Mutating a nanobody against a UbiK family protein

The target is an accessory factor of the UbiK family from Enterobacteriaceae, and the binder is a nanobody (VHH). Nothing here is measured in a lab: all structures and outcomes are computed predictions.

Target sequence: MTALNKQAMREEFEICSKDRMRRMALALLDELEAAEKRIAELEAREVVLPPLNDDLIAILGRPNFTCSHLAELMRKSGDEIRRKSEHEQAAVIHWFLGIYLEHGDKWEGVAKADIQSRVAAAGIGVKGE

Starting nanobody: QVQLVESGGGSVQAGGSLRLSCAASGVIDSIFAMGWFRQAPGKQREFVAAIYSFFGMIYYADSVKGRFTITRDNAKNTMYLQMDSLKPEDTAVYYCNAQAIDDDRRSVTYWGQGTQVTVSS

Backbone model:
């Protein structure tokens, strides 16, 4: 029974025996439990924006100029980022936002460590020409 | 276009200190990294230190860690290298370096003319 037929059940309750009423009541409780479970599952999938706190201001309000610098570092690390300001800004903000969603208020430290690793991998001093 | 002018080189006895300066001019908003390289007579140019605009990240060659300190004054568009506990092995021409993003959104590197540092024993 994929959908509860409330009108038909109401009509049956008016004329059914006690024994039949008990079975219908138990069936309704089962349907209610299933509906409550479905609601809980849907609420667990709810996308909730974090509050606009100081960390998010630093991530989302990052100046476009800074995003170009970080995007070029990301390209040198092998990331594919189109050479357009909106793509560069989106890639950098998306990267930091991902770190924030995973690490919370520790995001800046994680981001710095990743940047240090990318700078080291780019071979500072090897490309000094 | 970015222009870099080093200053602050000179002669000092071992154990002494010097502070190098690198003044940047031109399209300075495009600069995302500045640093120092050095070249001793008969040797290849080697990396010394760098500072990046993002998060103020700083990177040092192992041979200078703990003795050299790189800083940047964004208001003056000038980078400094404080060199302490100098050794004769630090004798070299020191070059300022800048990495910038050009109009095609690609990195480009600029170099200064160099400044001589001489450390006598």
């Amino acid at each position: 029974m994929t959908a509860l037929n409330k009108q038909a059940m109401r009509e049956e309750f008016e004329i059914c025996s006690k024994d039949r009423m008990r079975r219908m009541a138990l069936a309704l409780l089962d349907e209610l439990e299933a509906a409550e479970k479905r609601i809980a599952e849907l609420e667990a999938r709810e996308v909730v924006l974090p509050p606009l706190n100081d960390d998010l201001i630093a991530i989302l309000g990052r100046p476009n100029f800074t995003c170009s610098h970080l995007a070029e570092l990301m390209r040198k690390s092998g990331d594919e980022i189109r050479r357009k300001s909106e793509h560069e800004q989106a890639a950098v903000i998306h990267w930091f936002l991902g770190i924030y969603l995973e690490h919370g208020d520790k995001w800046e430290g994680v981001a710095k460590a990743d940047i240090q690793s990318r700078v080291a991998a780019a071979g500072i001093g090897v490309k000094g020409e | 276009q970015v222009q870099l002018v080093e200053s602050g080189g000179g002669s000092v006895q071992a154990g002494g200190s010097l502070r190098l300066s690198c003044a940047a001019s031109g399209v300075i908003d495009s600069i995302f990294a500045m640093g120092w390289f050095r070249q001793a007579p008969g040797k290849q140019r080697e990396f010394v230190a760098a500072i990046y605009s993002f998060f103020g990240m700083i990177y040092y060659a192992d041979s200078v860690k703990g003795r050299f300190t790189i800083t940047r004054d964004n208001a003056k568009n000038t980078m400094y290298l404080q060199m302490d506990s100098l050794k004769p092995e630090d004798t070299a021409v020191y070059y300022c370096n800048a990495q910038a993003i050009d109009d095609d959104r690609r990195s480009v590197t600029y170099w200064g003319q160099g400044t001589q540092v001489t450390v006598s024993s």

Numbering runs sequentially along each chain, not by an antibody scheme. The nanobody's CDR2 sits against target helices, with Phe54 on His69, Leu70, Leu73 and Ile115, and Phe55 and Met57 around Lys112 and Ile115. Its CDR3 meets a more polar surface, from Ser68 and Glu72 to Arg83 and Glu88. Framework residues Phe37, Phe47 and Trp111 touch the target loop between Ile124 and Gly128. Every mutation is in the nanobody, and each mutant is compared with the working design, the best so far, which is initially this one.

1. The predicted outcome of Ile101Lys is a loss of binding to the target. Ile101, in CDR3, rests against target His69 and Glu72. Lysine could in principle pair with the glutamate, but the mutant has no reliable modelled pose. The site probably suits a branched hydrocarbon better than a flexible, charged chain.

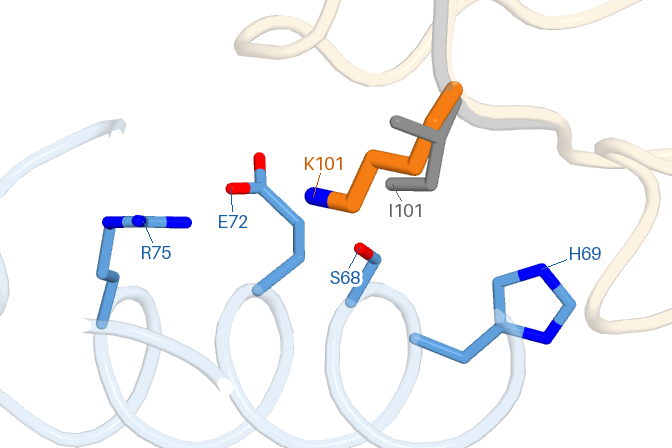
Ile101Lys overlaid on the earlier pose near target His69 and Glu72, with the old side chain gray, the new one orange and target residues blue. Only one of the repeated predictions is pictured each time, with dashes for its possible hydrogen bonds; some don't hold up in repeat predictions, and the text doesn't count them.

2. Mutant: Ile101Asn+Arg105Asn; predicted classification: affinity-reducing. Besides Ile101's packing, this puts CDR3's Arg105 at stake, which hydrogen-bonds to target Ser68, lies along Arg83, Lys84 and Ser85, and forms a salt bridge with Glu88. Short, neutral asparagines may be poor substitutes for both, but no dependable pose emerges and the blame cannot be divided.

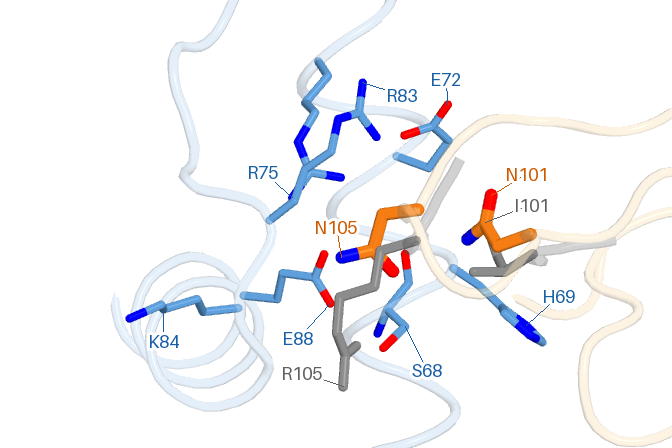
Ile101Asn+Arg105Asn overlaid on the earlier pose, near target His69, Glu72, Arg83 and Glu88.

3. It would seem that Phe32Ile+Phe54Gly leaves predicted affinity lower. Phe32, in CDR1, touches target His69, while Phe54 covers the neighbouring hydrophobic patch. The mutant's placement is uncertain. Glycine leaves no side chain to cover that patch, a plausible cause, though Phe32Ile may also contribute.

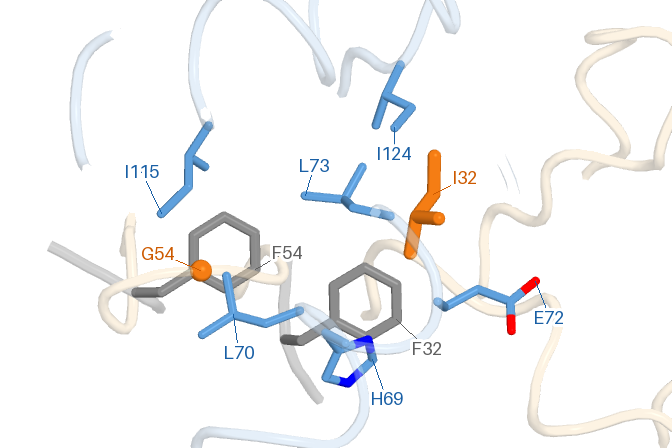
Phe32Ile+Phe54Gly, with target His69, Leu70, Leu73 and Ile115.

4. The computed outcome of Tyr52Pro is weaker binding. Tyr52, in CDR2, leans on target Val119, and with proline the nanobody finds no convincing pose. Proline removes the aromatic ring and constrains the backbone, so it may also distort the loop carrying Phe54 and Phe55.

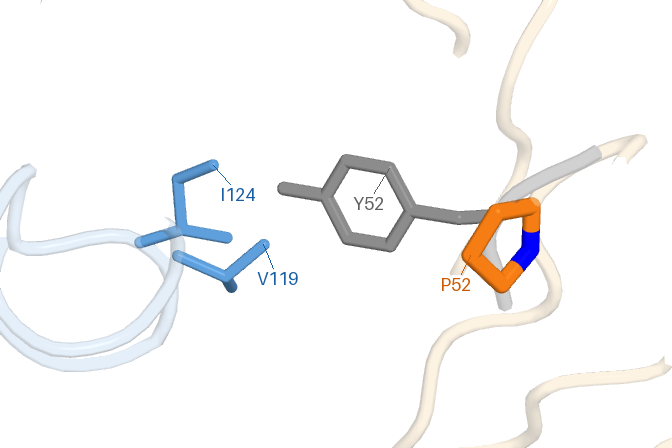
Tyr52Pro, with target Val119 and Ile124.

5. Mutant: Arg105Tyr; predicted classification: affinity-reducing. Arginine's contacts with target Ser68, Arg83 and Glu88 give way to an uncertain pose. Tyrosine can donate a hydrogen bond, but its long, rigid ring may not present that donor where Glu88 can use it.

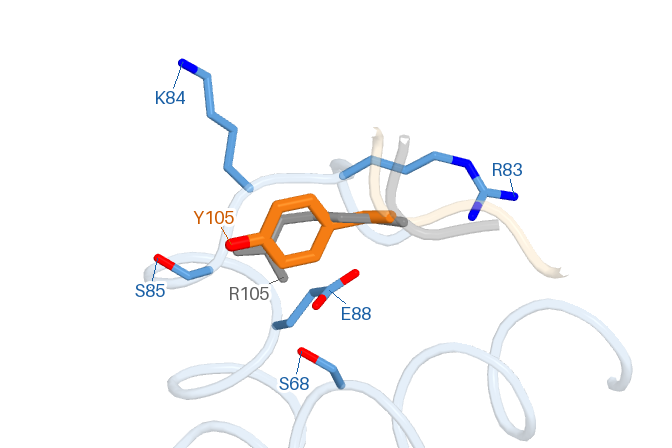
Arg105Tyr, with target Ser68, Arg83, Lys84, Ser85 and Glu88.

6. It would seem that Tyr59His leaves predicted affinity where it was. Tyr59, in CDR2, has no consistent contact with the target, and histidine only grazes target Gln116. Little is lost or gained, which is the likely reason for the tie. The working design keeps tyrosine.

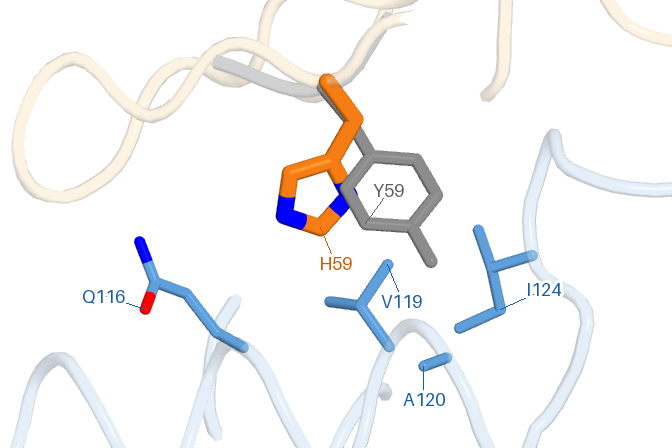
Tyr59His, with target Gln116, Val119 and Ile124.

7. The predicted outcome of Ile31Asn is no real change in binding. Both side chains at this CDR1 position merely brush target His69, so polarity probably matters little here. The nanobody's Arg105 adds packing against target Glu88 without evident benefit, and the mutation is not kept.

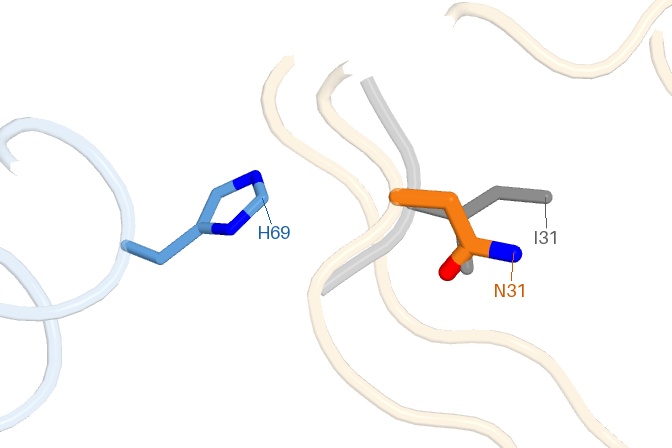
Ile31Asn, with target His69.

8. Mutant: Phe54Leu+Tyr59Trp; predicted classification: affinity-neutral. Leu54 keeps target His69 and Leu70 but not Leu73 or Ile115, while the large Trp59 reaches Val119 and Ile124. Elsewhere, the nanobody's Ser53 loses its hydrogen bond to His69, and Ile101 and Arg105 add packing on Ser68 and Glu88 respectively. Gains and losses may cancel, and neither mutation is retained.

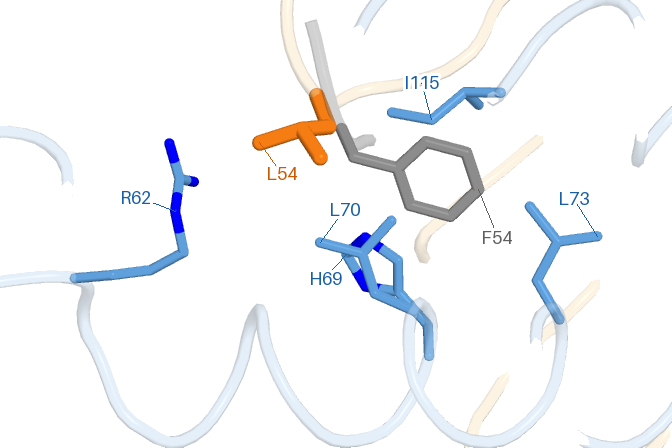
Phe54Leu, with target His69, Leu70, Leu73 and Ile115.

9. It would seem that Arg105Val lowers predicted affinity. No trustworthy pose replaces the one in which arginine reaches target Ser68 and Glu88. Valine is short and its side chain cannot hydrogen-bond, which probably makes it a poor partner for this polar surface.

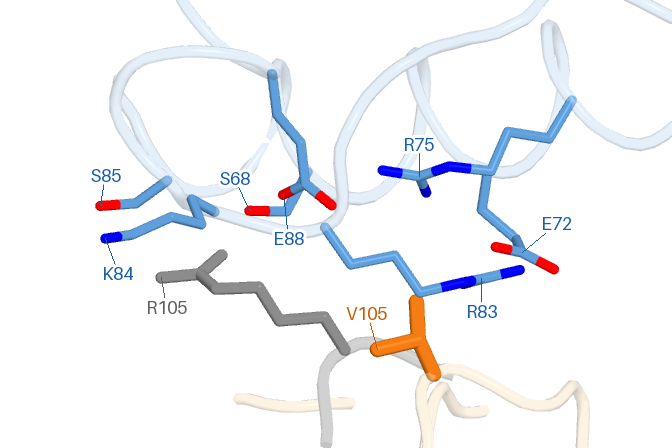
Arg105Val, with target Ser68, Arg83, Lys84, Ser85 and Glu88.

10. The expected outcome of Ser107Thr is a loss of binding. Ser107, in CDR3, hydrogen-bonds to target Glu72 and Lys76, and its backbone also bonds to Glu72. Threonine retains the hydroxyl, yet the mutant cannot be placed with confidence. Its extra methyl might crowd the site or alter the loop, but the contacts do not settle this.

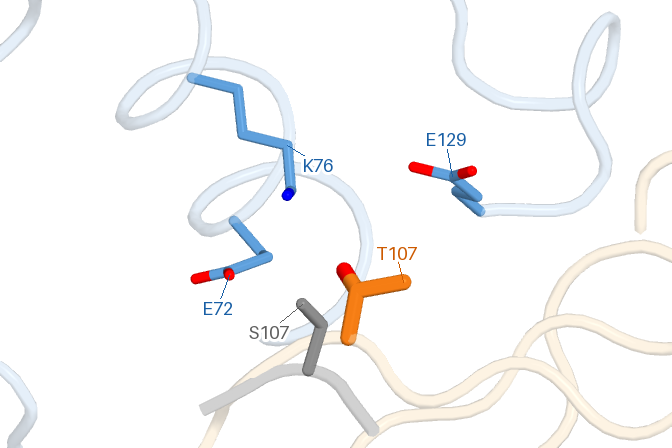
Ser107Thr, with target Glu72, Lys76 and Glu129.

11. Mutant: Phe55Gln; predicted classification: affinity-reducing. The nanobody's Phe55 nestles among target Phe96, Trp107, Glu108, Lys112 and Ile115, and the glutamine version has no settled pose. Aromatic rings and the hydrocarbon parts of the other side chains make a greasy surface, which probably suits a ring better than a polar amide.

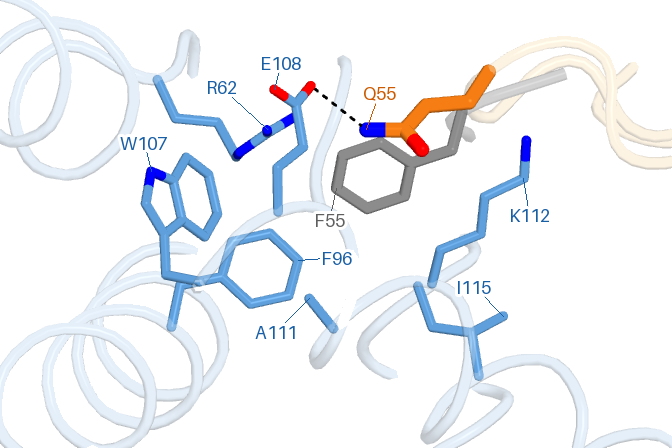
Phe55Gln, with target Phe96, Trp107, Glu108, Lys112 and Ile115.

12. It would seem that Arg105His leaves predicted affinity higher. Histidine keeps the backbone hydrogen bond to target Arg83 and the packing along Arg83, Lys84 and Ser85. It gives up Ser68 and trades the Glu88 salt bridge for a hydrogen bond and packing. Its compact polar ring may fit where tyrosine and valine do not, while bringing less positive charge than arginine near Arg83 and Lys84. This mutant becomes the working design.

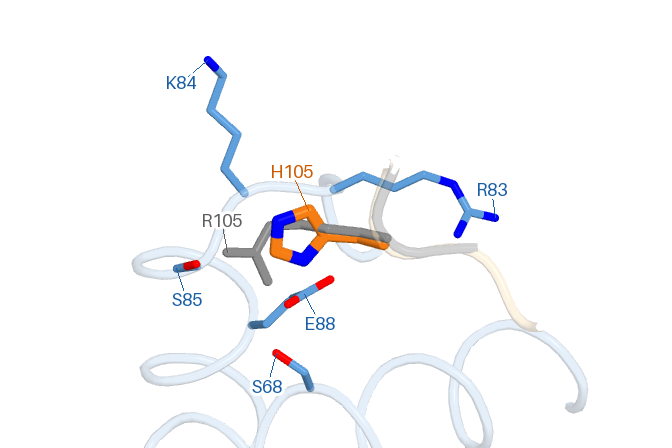
Arg105His, with target Ser68, Arg83, Lys84, Ser85 and Glu88.

13. The predicted outcome of Phe54Ile is essentially unchanged binding. Of phenylalanine's partners, isoleucine retains only target Leu70. The nanobody also loses Phe37's contact with target Gly128 and Ser53's hydrogen bond to His69. These losses do not explain a tie, though it suggests that a smaller hydrophobe suffices at 54. The working design is unchanged.

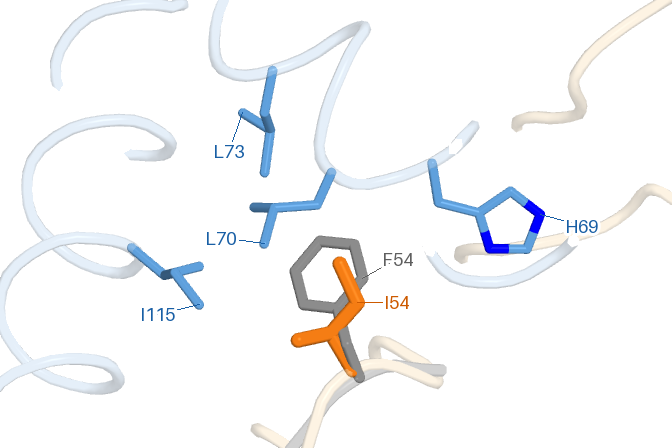
Phe54Ile, with target His69, Leu70, Leu73 and Ile115.

14. Mutant: Gln99Tyr; predicted classification: affinity-enhancing. Gln99, in CDR3, hardly reaches target Lys76, whereas tyrosine lies against Ile124 in the target loop. CDR2 adjusts too: Phe55 gains a backbone hydrogen bond to Lys112, Met57 meets Val119, and Tyr59 bonds to the Gln116 backbone, while Phe54 leaves His69 and Leu73. The ring probably turns an underused position into a hydrophobic contact. Tyr99 joins His105 in the working design.

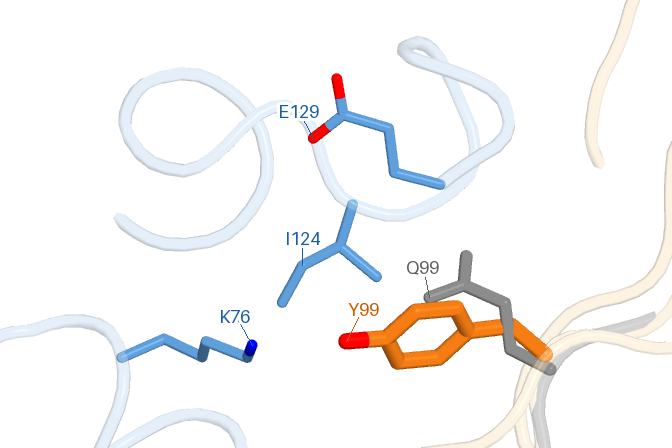
Gln99Tyr, with target Lys76, Ile124 and Glu129.

15. It would seem that Asp29Met+Phe55Thr leaves predicted affinity far lower. Asp29, in CDR1, touches target Phe65 and makes a backbone hydrogen bond to His69, while Phe55 now sits on Glu108, Lys112 and Ile115. The mutant has no credible pose. Losing the ring at 55 is a likely contributor, given Phe55Gln, but neither mutation is tested alone.

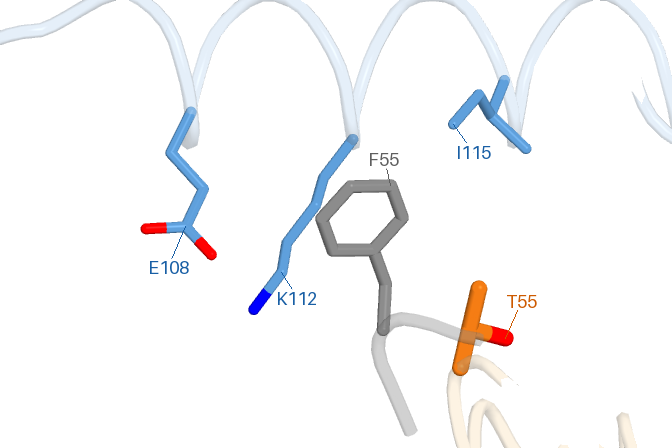
Phe55Thr, with target Glu108, Lys112 and Ile115.

16. The computed outcome of Phe54Ile+Ile101Val is reduced binding. Ile54 keeps target Leu70 but drops Ile115, and Val101 keeps His69 but drops Glu72. The nanobody's Ser107 regains a backbone hydrogen bond to Glu72, but those from Asp29 to His69 and Phe55 to Lys112 disappear, as does Met57's contact with Val119. Phe54Ile was neutral earlier, so suspicion falls on valine, though this pair cannot establish that.

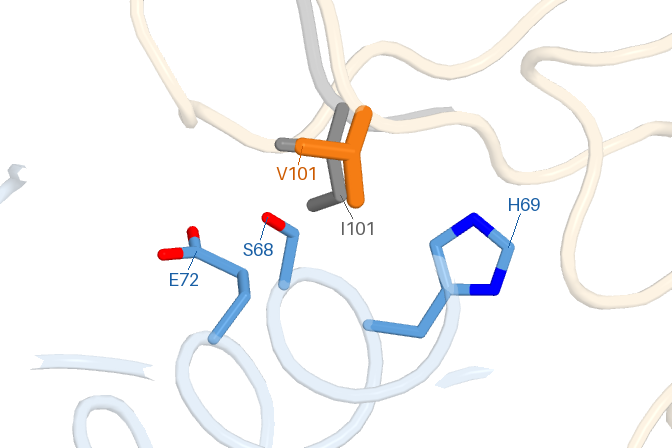
Ile101Val, with target Ser68, His69 and Glu72.

17. Mutant: Ile101Val; predicted classification: affinity-reducing. Valine alone is thus enough to cause a decline, although it still touches target His69 and Glu72. The nanobody's Phe54 recovers His69 and Leu73, and Phe55 adds Ala111 but loses its backbone bond to Lys112. The contacts give no clear explanation; valine, one carbon smaller, may fill the site less snugly.

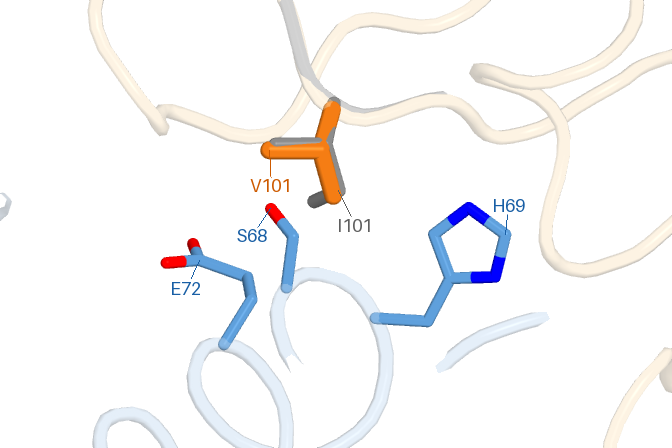
Ile101Val as a single mutation, with target Ser68, His69 and Glu72.

18. It would seem that Phe54Ile+Tyr59Leu raises predicted affinity. Ile54 keeps target Leu70 and releases Ile115. Leu59 gives up tyrosine's contacts with Gln116 and Val119, and only skims Val126. The gains lie elsewhere, with the nanobody's Phe55 on Ala111, Tyr99 on Glu129 and His105 on Lys84. Smaller side chains may let the whole nanobody settle better, but neither mutation is isolated in this background. Both are carried forward.

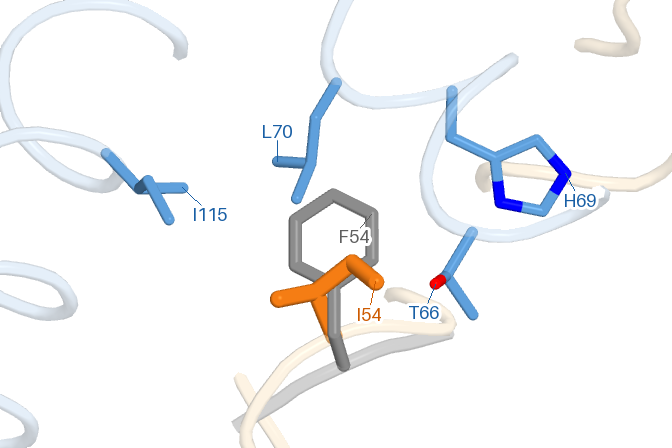
Phe54Ile, with target Thr66, His69, Leu70 and Ile115.

The best design overall is Phe54Ile+Tyr59Leu+Gln99Tyr+Arg105His. It is predicted to bind far better than the starting nanobody, with an interface modelled at moderate confidence.

Final nanobody: QVQLVESGGGSVQAGGSLRLSCAASGVIDSIFAMGWFRQAPGKQREFVAAIYSIFGMILYADSVKGRFTITRDNAKNTMYLQMDSLKPEDTAVYYCNAYAIDDDHRSVTYWGQGTQVTVSS

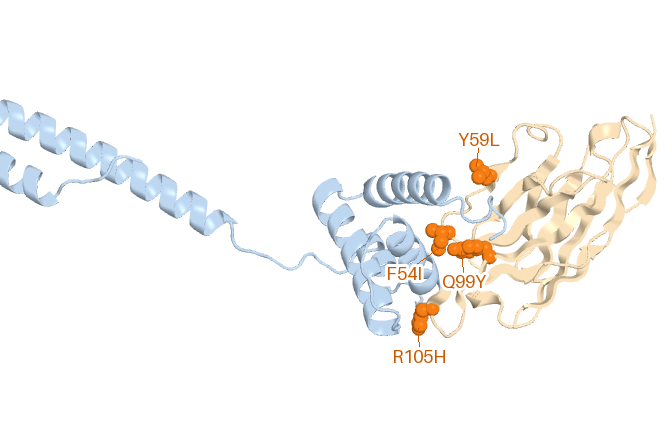
The whole final complex, with the target pale blue, the nanobody pale orange and side chains that differ from the start as orange spheres.

For this target, the predictions favor hydrophobic cover on the helices. On the nanobody, that means phenylalanine at 55 against target Lys112 and Ile115, tyrosine at 52 against Val119, and isoleucine at 101 against His69 and Glu72. Position 54, on target Leu70, accepts an aliphatic side chain, and isoleucine there does best paired with leucine at 59. Target His69 also takes hydrogen bonds from the nanobody's Asp29, Ser30 and Ser53.

The target loops add further contacts. The predictions favor tyrosine at nanobody position 99 against target Ile124 and Glu129, alongside the framework aromatics on that loop, and histidine at 105, lying along Arg83 to Ser85 and hydrogen-bonding to Glu88. Serine is preferred to threonine at 107, although its contacts do not persist in the final model, and position 31 appears tolerant.

The predictions disfavor proline at 52, polar replacements at 55, a charged or shorter side chain at 101, and tyrosine or valine at 105. Glycine at 54 and asparagine at 101 or 105 are also suspect, though they appear only in double mutants.